Substitutions in a Minibinder Against a HicB-like Antitoxin

The target is the HicB-like antitoxin of toxin-antitoxin system domain-containing protein, from Bacteria.

Target sequence: MRRKPAKPAFNKVKNSYTVVVERDPESKWLVGEVVELPGCYTQAPDLPSLESNVREAISVYLKTASPEEPLPDFVGTWRVEVLA

Starting binder sequence: GISEEEAAEALIEFLDDNPDASIEEVARWVIENHPDLFGEYIDPDNVTPAEFSRVKALVARMVWFYNVGRKEYGKSKKQDRLIKRVLVRMWRQQ

Backbone model:
């Protein structure tokens, strides 16, 4: 088993993350953004590849993230209609 | 706005032209060319360790994302526009 990297002592580590997925209209590739990790993005041609890439993107992010900032908690989403 | 789009385009070209550049080299290049795109001005001649660390973290994510696209597809105009769009998002979120 690979050695687990050292983590900042005071940051809360999550076991699950929320990924918002969009399809780029030009390339048709998927872009994933990790809601709890601002600035954490990845891309892939399909969902299975995206899942693999997002796991690596999260790992890279956590190795480079500032330990002083609290991580946001995901609460949910809803759609809001705006009347003209 | 326009500045982040121009910076993202320039970064993609720099990475294409400098495939062996280290994260440190890319971070310094970005500071020298776009010192005002990090919230506050970063003096290229007097970069503090905290400023440099923050820019390295951002650049590391940008380069990683760029490499994912290049590894699987190589170079194309459609991929460059996707990469640029996401790099602009990363820049604006810092």

Structures and outcomes alike are computed here; no measured affinity supports any statement about binding.

1. Problem: The first step makes two substitutions in the binder, V26I in helix 2 and V47P in a loop. Neither valine has a steady contact with the target. Can residues away from the interface matter? Solution: The pair is predicted to be advantageous, and both substitutions are carried forward into the parent sequence. I26 and P47 still touch nothing on the target, though binder R61 gains a hydrogen bond to target T64. Proline restricts a loop's backbone, so a steadier binder is one possible reason, but the contacts don't settle it.

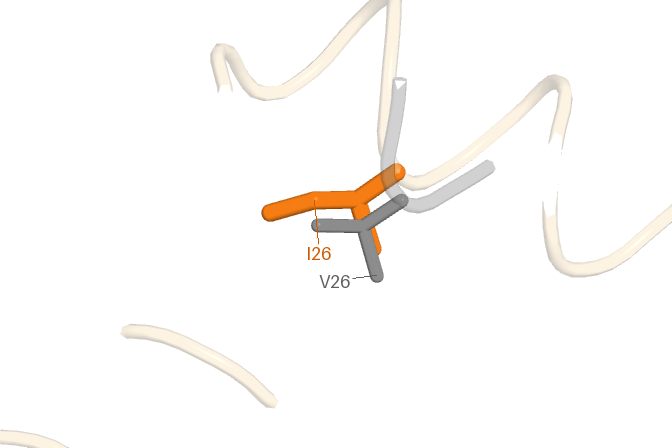
V26I in close-up, with the old side chain gray and the new one orange; target residues would be blue, but none is close enough to be drawn. Each close-up shows one of several predicted models, with close polar atoms joined by dashes; only those that persist from model to model count as bonds in the text.

2. Problem: Now take E72Q, in the loop before helix 4, with R89F, in helix 4. E72 only grazes target N53. R89 forms a salt bridge with target E22 and lies against target Y41. What happens when both charges go? Solution: The double substitution is predicted to be severely damaging, and the parent sequence stays. The model gives no trustworthy placement for either new residue, so there are no new contacts to read. Phenylalanine could still stack on a tyrosine, but it cannot pair with E22, which probably contributes to the loss.

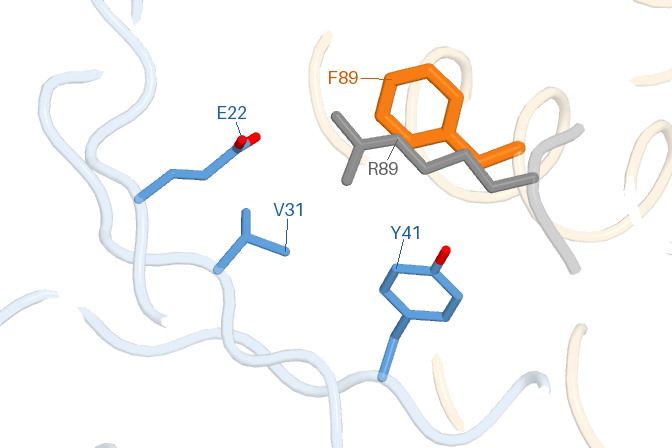
R89F in close-up, with target residues E22, V31 and Y41.

3. Problem: W64A, in helix 3, removes a large side chain that covers target T42, N53, E56, A57 and V60. E72R comes with it, reversing the charge of a residue that only grazes N53. How much does the tryptophan's bulk count? Solution: The pair is predicted to be tolerated, with affinity about level, and the parent sequence is kept. A64 touches nothing steadily, while R72 hydrogen-bonds to N53 and forms a salt bridge with E56. The new charge pair may offset the lost packing, though the two effects are not separated.

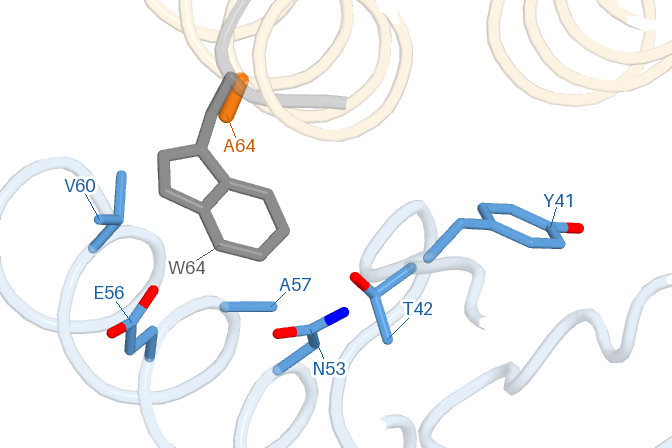
W64A in close-up, with target residues Y41, T42, N53, E56, A57 and V60.

4. Problem: Two arginines of helix 4 become phenylalanines, R85F and R89F. In the parent sequence R85 forms salt bridges with target D24 and E26, and R89 pairs with E22 while packing on Y41. Can aromatic rings stand in for the charges? Solution: Predicted affinity is far lower, and neither substitution is kept. No dependable pose comes back for the new side chains. Losing two positive charges opposite three acidic residues is the likeliest reason.

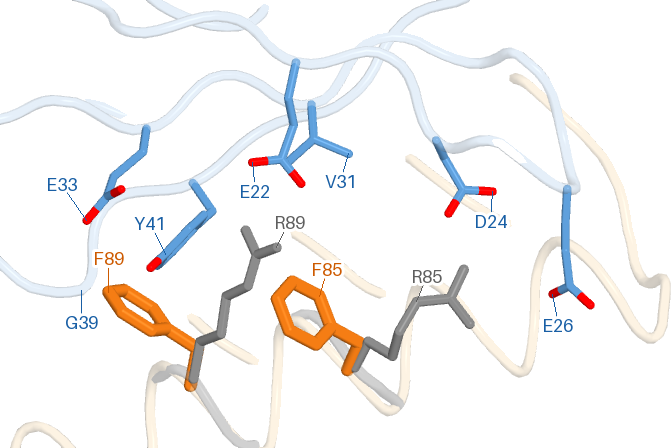
R85F and R89F, with the variant laid onto the earlier design's pose, and target residues E22, D24, E26, V31, E33, G39 and Y41.

5. Problem: The next step tries R89I beside E72D. R89 again brings its salt bridge to E22 and its packing on Y41; E72 brings little more than a brush against N53. Is a greasy, uncharged residue enough at 89? Solution: This variant is predicted to bind more weakly, so the parent sequence stands. I89 keeps the packing on Y41 but has no partner in E22, and D72 grazes N53 as before. Binder R61 also loses its hydrogen bond to T64. The missing charge at 89 plausibly costs something that contact with Y41 does not repay.

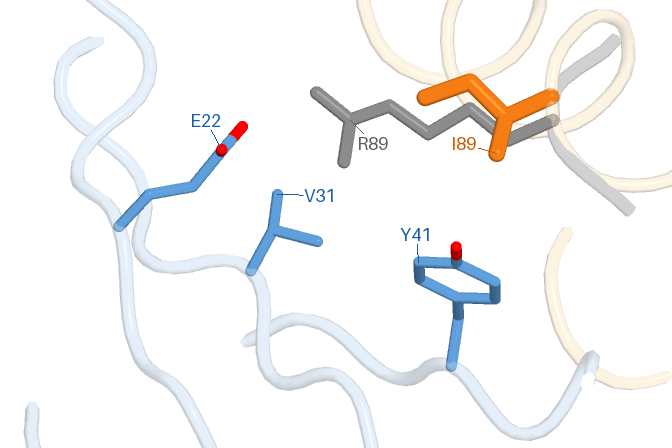
R89I in close-up, with target residues E22, V31 and Y41.

6. Problem: E72Y puts an aromatic ring in the loop, and Q79I replaces a polar residue of helix 4 with a greasy one. E72 grazes N53; Q79 sits lightly near target S27, W29 and Q43. Does a ring near W29 help? Solution: The two together are predicted to be strongly damaging and are dropped. Y72 does pack on W29, yet I79 keeps only a faint contact with S27, and R61 loses its hydrogen bond to T64. Isoleucine's side chain cannot hydrogen-bond as glutamine's can, which may matter beside polar neighbours.

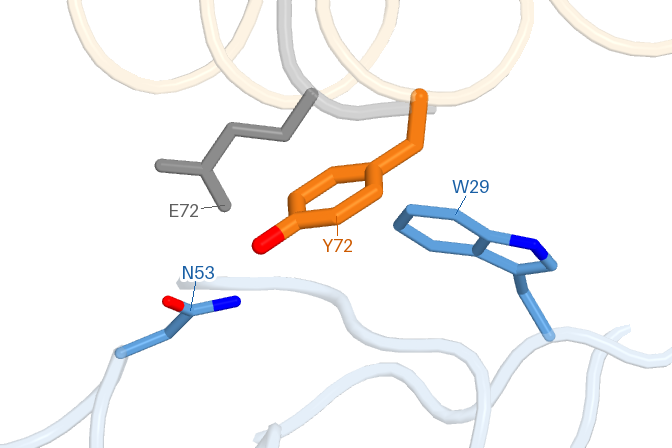
E72Y in close-up, with target residues W29 and N53.

7. Problem: Two modest changes of size in helix 3 come next, A57V and F65L. A57 packs on target T64. F65 packs on Y41, T42 and Q43, and its backbone hydrogen-bonds to Q43. Is leucine a fair exchange for phenylalanine? Solution: Predicted affinity falls steeply, and the parent sequence is unchanged. V57 still meets T64, but L65 loses both Y41 and the backbone hydrogen bond. Other residues pick up contacts, with L82 reaching W29 and Q43 and V86 reaching V31. Leucine has no aromatic ring to set against Y41, a probable part of the cost.

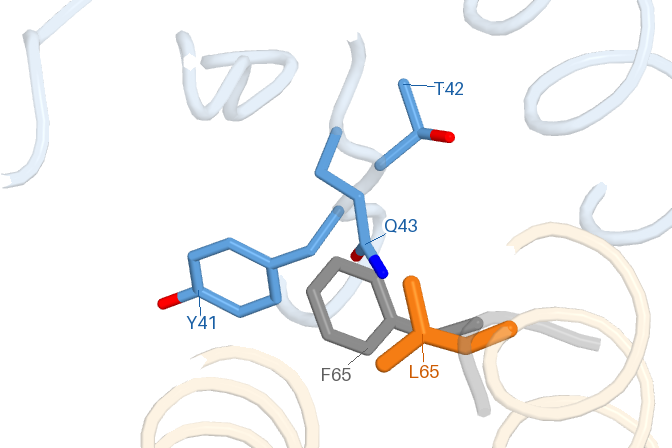
F65L in close-up, with target residues Y41, T42 and Q43.

8. Problem: What if F65 becomes a branched residue, F65I, while R61Q removes a charge one turn earlier in helix 3? R61 packs on target Y61 and hydrogen-bonds to T64, both to its side chain and to its backbone. F65 has the contacts just described. Solution: The pair is predicted to bind more weakly and is not carried forward. I65 retains all of the phenylalanine's listed contacts, whereas Q61 keeps Y61 but loses both bonds to T64. Glutamine is shorter than arginine and uncharged, so the loss at 61 may weigh here, although F65I cannot be cleared.

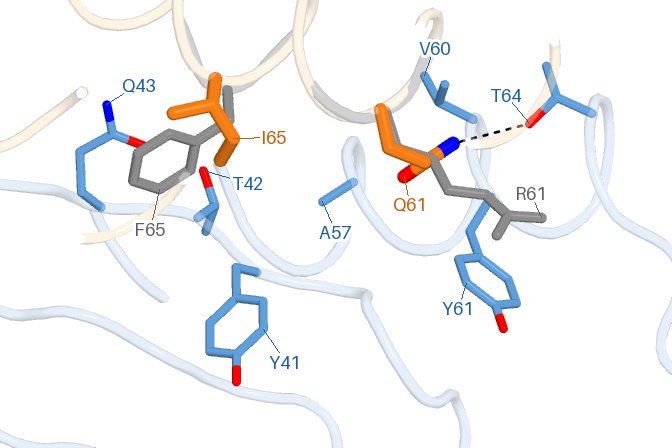
R61Q and F65I in close-up, with target residues Y41, T42, Q43, A57, V60, Y61 and T64.

9. Problem: On helix 4, K78Q drops a positive charge that packs on E26 and S27, and R85K trades one positive residue for another. R85 is the partner of D24 and E26. Which matters more, the charge or the exact side chain? Solution: Predicted affinity hardly moves, so the substitutions are tolerated but not adopted. Q78 still packs on S27, and K85 keeps its salt bridge with D24 while giving up E26. Lysine preserves the positive charge at 85, which fits the even result.

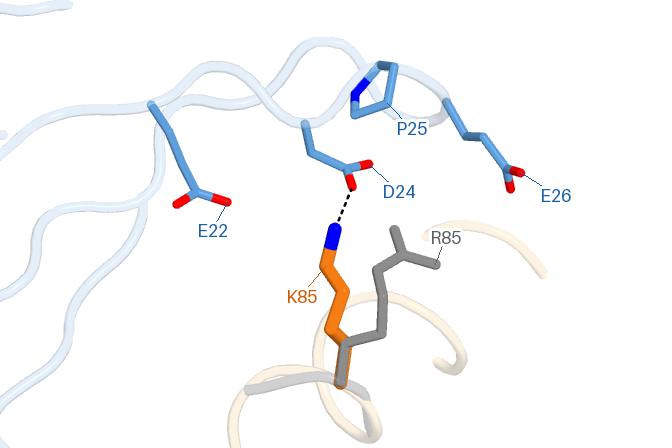
R85K in close-up, with target residues E22, D24, P25 and E26.

10. Problem: F65M swaps the ring for a flexible greasy chain, and R81H changes a helix 4 arginine that forms a salt bridge with E26. F65 still covers Y41, T42 and Q43. Can the interface absorb both? Solution: The step is predicted to be highly damaging, and the parent sequence remains. Neither new residue is placed with any certainty. Methionine has no aromatic ring and histidine is often uncharged, so either loss could contribute; the pairing hides which dominates.

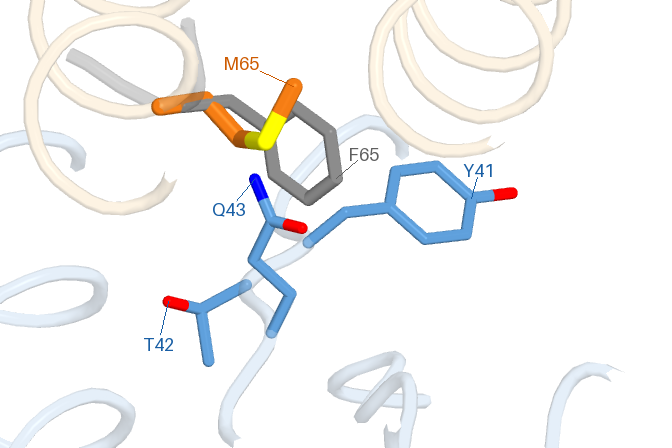
F65M in close-up, with target residues Y41, T42 and Q43.

11. Problem: F65V shrinks the same phenylalanine further, while R89E turns the partner of E22 into an acid. What should a negative residue do there? Solution: This variant is predicted to bind far more weakly, and both substitutions are discarded. The model again offers no reliable position for them. A glutamate facing E22 would repel rather than attract it, a likely contributor, with the smaller side chain at 65 as another suspect.

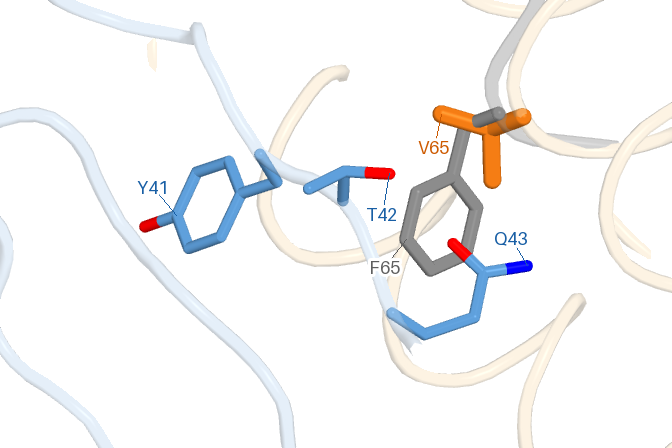
F65V in close-up, with target residues Y41, T42 and Q43.

12. Problem: Near the end of helix 4, Q93R adds a charge where Q93 hydrogen-bonds to E33, Y41 and the backbone of G39 and packs on Y41. E72Y returns in the loop, where E72 grazes N53. Is a charge pair worth more than a set of hydrogen bonds? Solution: Predicted affinity is lower, and the parent sequence holds. R93 forms a salt bridge with E33 but loses Y41 and G39, while Y72 has no steady contact this time. Binder A60 gains T64, and R61 loses its bond there. One salt bridge perhaps does not replace glutamine's several polar contacts.

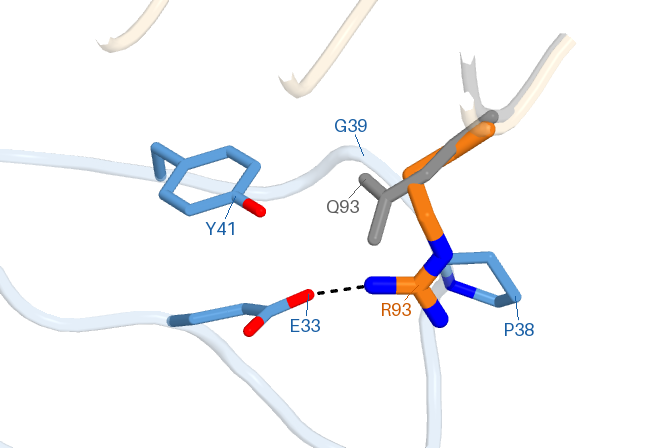
Q93R in close-up, with target residues E33, P38, G39 and Y41.

13. Problem: R61W puts a large ring where R61 packs on target Y61 and hydrogen-bonds to T64. L82K puts a charge on helix 4 where L82 packs on D24 and V31. Will more surface and more charge help? Solution: The pair is predicted to be severely damaging and goes no further. W61 packs on C40, A57, V60 and Y61, and K82 touches D24, W29 and V31 and hydrogen-bonds to Q43. Contacts at both sites grow, yet R61's bonds to T64 vanish, as does Q93's to G39. Tryptophan cannot supply arginine's charge, but the contacts alone don't explain so large a drop.

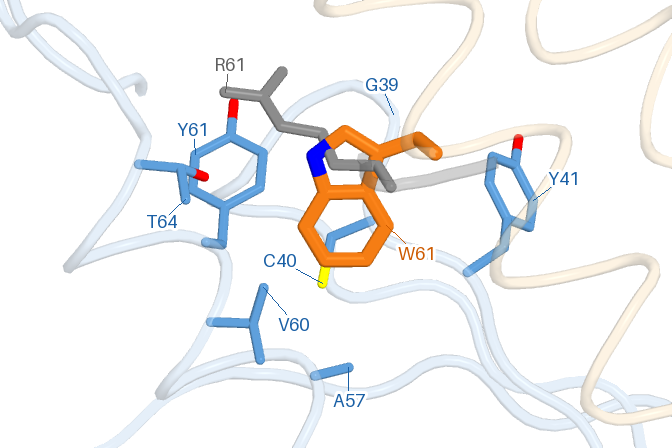
R61W in close-up, with target residues G39, C40, Y41, A57, V60, Y61 and T64.

14. Problem: Helix 3 now exchanges characters, with R61F making a charged site aromatic and F65K making an aromatic site charged. The old contacts are Y61 and T64 for R61, and Y41, T42 and Q43 for F65. Does the order matter? Solution: Predicted affinity is much lower, and the parent sequence is retained. No confident arrangement emerges for F61 or K65. Lysine lacks the ring that covers Y41, and phenylalanine cannot hydrogen-bond through its side chain to T64; both probably hurt.

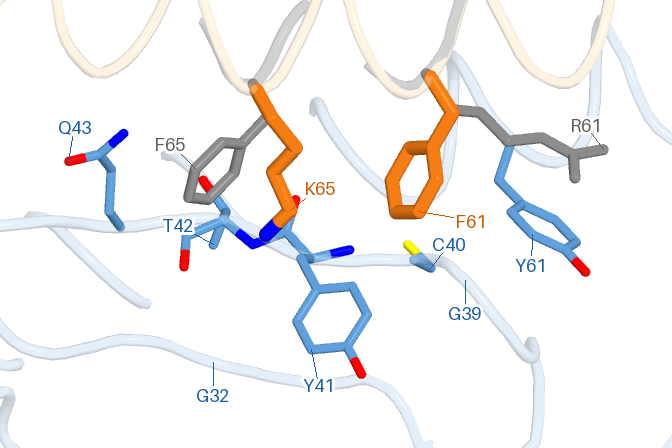
R61F and F65K, with the variant laid onto the earlier design's pose, and target residues G32, G39, C40, Y41, T42, Q43 and Y61.

15. Problem: W64H revisits the tryptophan over T42, N53, E56, A57 and V60. H34F, in helix 2, changes a residue with no steady target contact. Does a smaller, more polar ring suit position 64? Solution: The pair is predicted to be advantageous, and H34F and W64H join the parent sequence. H64 keeps E56, A57 and V60 but lets go of T42 and N53; F34 touches nothing. R61 switches its hydrogen bond from T64 to the backbone of G39. Histidine's polarity may suit a site beside an acid, though H34F could share the credit.

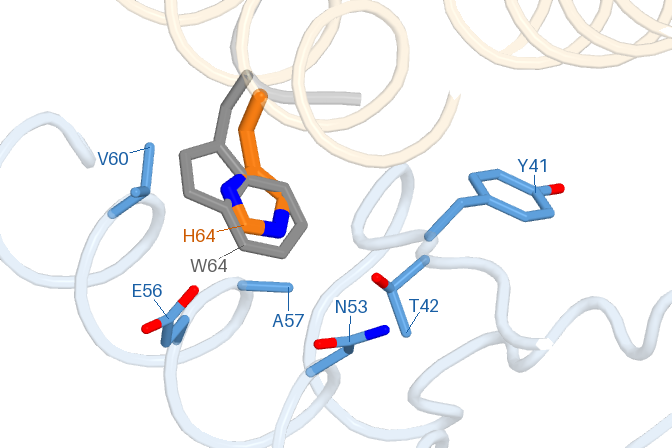
W64H in close-up, with target residues Y41, T42, N53, E56, A57 and V60.

16. Problem: E72K places a positive charge in the loop, where E72 grazes P45 and N53, and M90L alters a greasy residue of helix 4 that packs on Y41. Can the new parent sequence gain from them? Solution: The substitutions are predicted to be neutral and are left out. K72 hydrogen-bonds to N53 and forms a salt bridge with E56, and L90 packs on G39 and Y41. Elsewhere, A57 loses T64 and K78 loses E26, so gains and losses may roughly cancel.

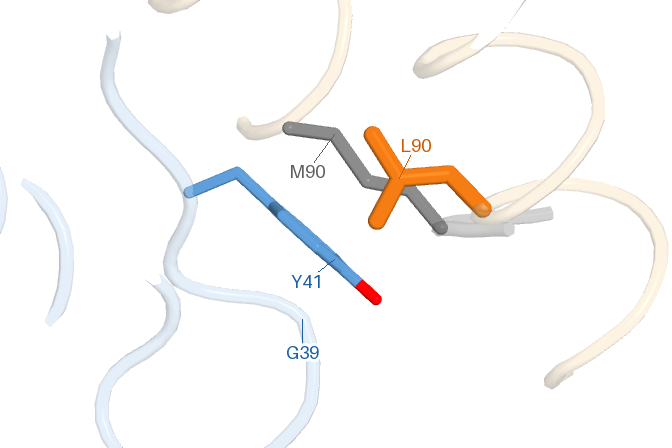
M90L in close-up, with target residues G39 and Y41.

17. Problem: A57Y greatly enlarges a small helix 3 residue that packs on T64, and Q79T shortens a helix 4 residue that hydrogen-bonds to Q43. Is there room at 57 for a ring? Solution: Predicted affinity drops sharply, and the parent sequence is kept. Y57 finds a hydrogen bond to the backbone of T64 and packs on T64 and A65, while T79 has no steady contact. Threonine is shorter than glutamine, so the lost bond to Q43 may be part of the cost; the contacts at 57 show no obvious fault.

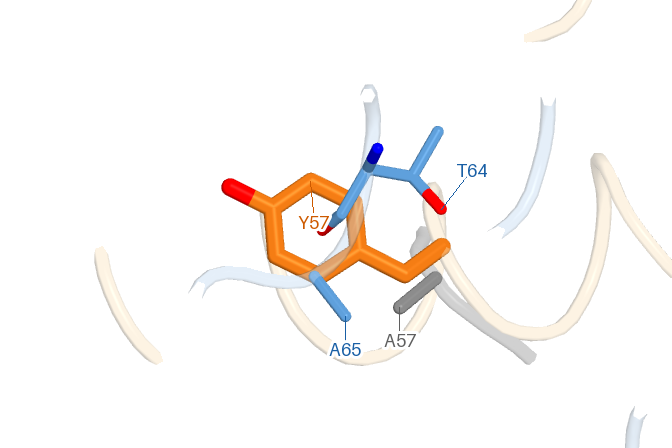
A57Y in close-up, with target residues T64 and A65.

18. Problem: Two loop residues change, P35G and Y73P. P35 has no steady contact, but Y73 packs on W29. Can the binder afford to lose that ring? Solution: The pair is predicted to bind more tightly, and both substitutions are carried forward. P73 touches nothing steadily, yet R61 regains its hydrogen bonds to T64, and H64 gains one to E56. Proline's restricted backbone may help to settle the loop, but the two changes are not tested apart.

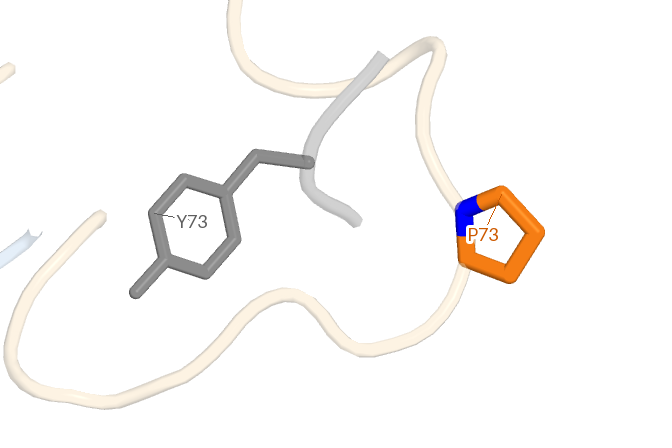
Y73P in close-up, with the old binder laid onto the new pose; no target residue is close enough to be drawn.

The best design overall is this last parent sequence, which carries V26I, H34F, P35G, V47P, W64H and Y73P. Its predicted affinity is far higher than that of the starting binder.

Final binder sequence: GISEEEAAEALIEFLDDNPDASIEEIARWVIENFGDLFGEYIDPDNPTPAEFSRVKALVARMVHFYNVGRKEPGKSKKQDRLIKRVLVRMWRQQ

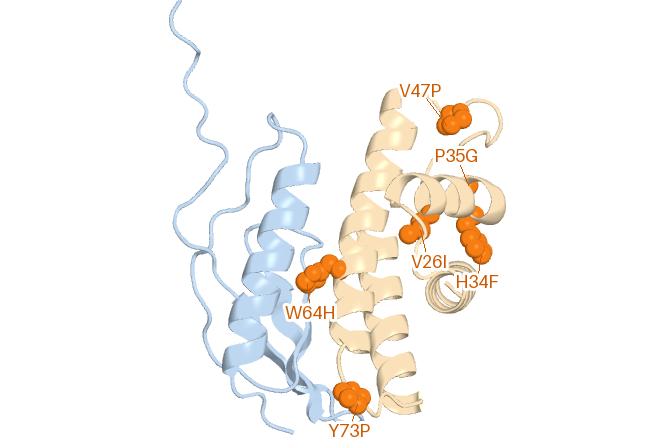
The whole final complex, with the target pale blue, the binder pale orange, and the side chains that differ from the start as orange spheres.

What does this target want from a binder? The predictions favor an aromatic residue at 65, against target Y41, T42 and Q43: leucine, isoleucine, methionine, valine and lysine all appear in weaker variants, though always with a second substitution. They favor positive charge on helix 4, facing the acidic E22, D24 and E26. Lysine passes at 85, while every uncharged or acidic replacement at 89 comes with a loss. Arginine at 61, near T64, and glutamine at 79 and 93 also look worth keeping, as does a small residue at 57, with the same caution about paired changes.

Position 64 is more forgiving, since alanine is tolerated in one pairing and histidine belongs to an improved one. At 72, arginine and lysine accompany neutral results, so a positive residue there looks acceptable rather than helpful. What the predictions advise against is trading the helix 4 arginines for greasy residues, or judging a substitution by the number of its new contacts. Residues that never touch the target deserve trials too, since each improved pair includes at least one.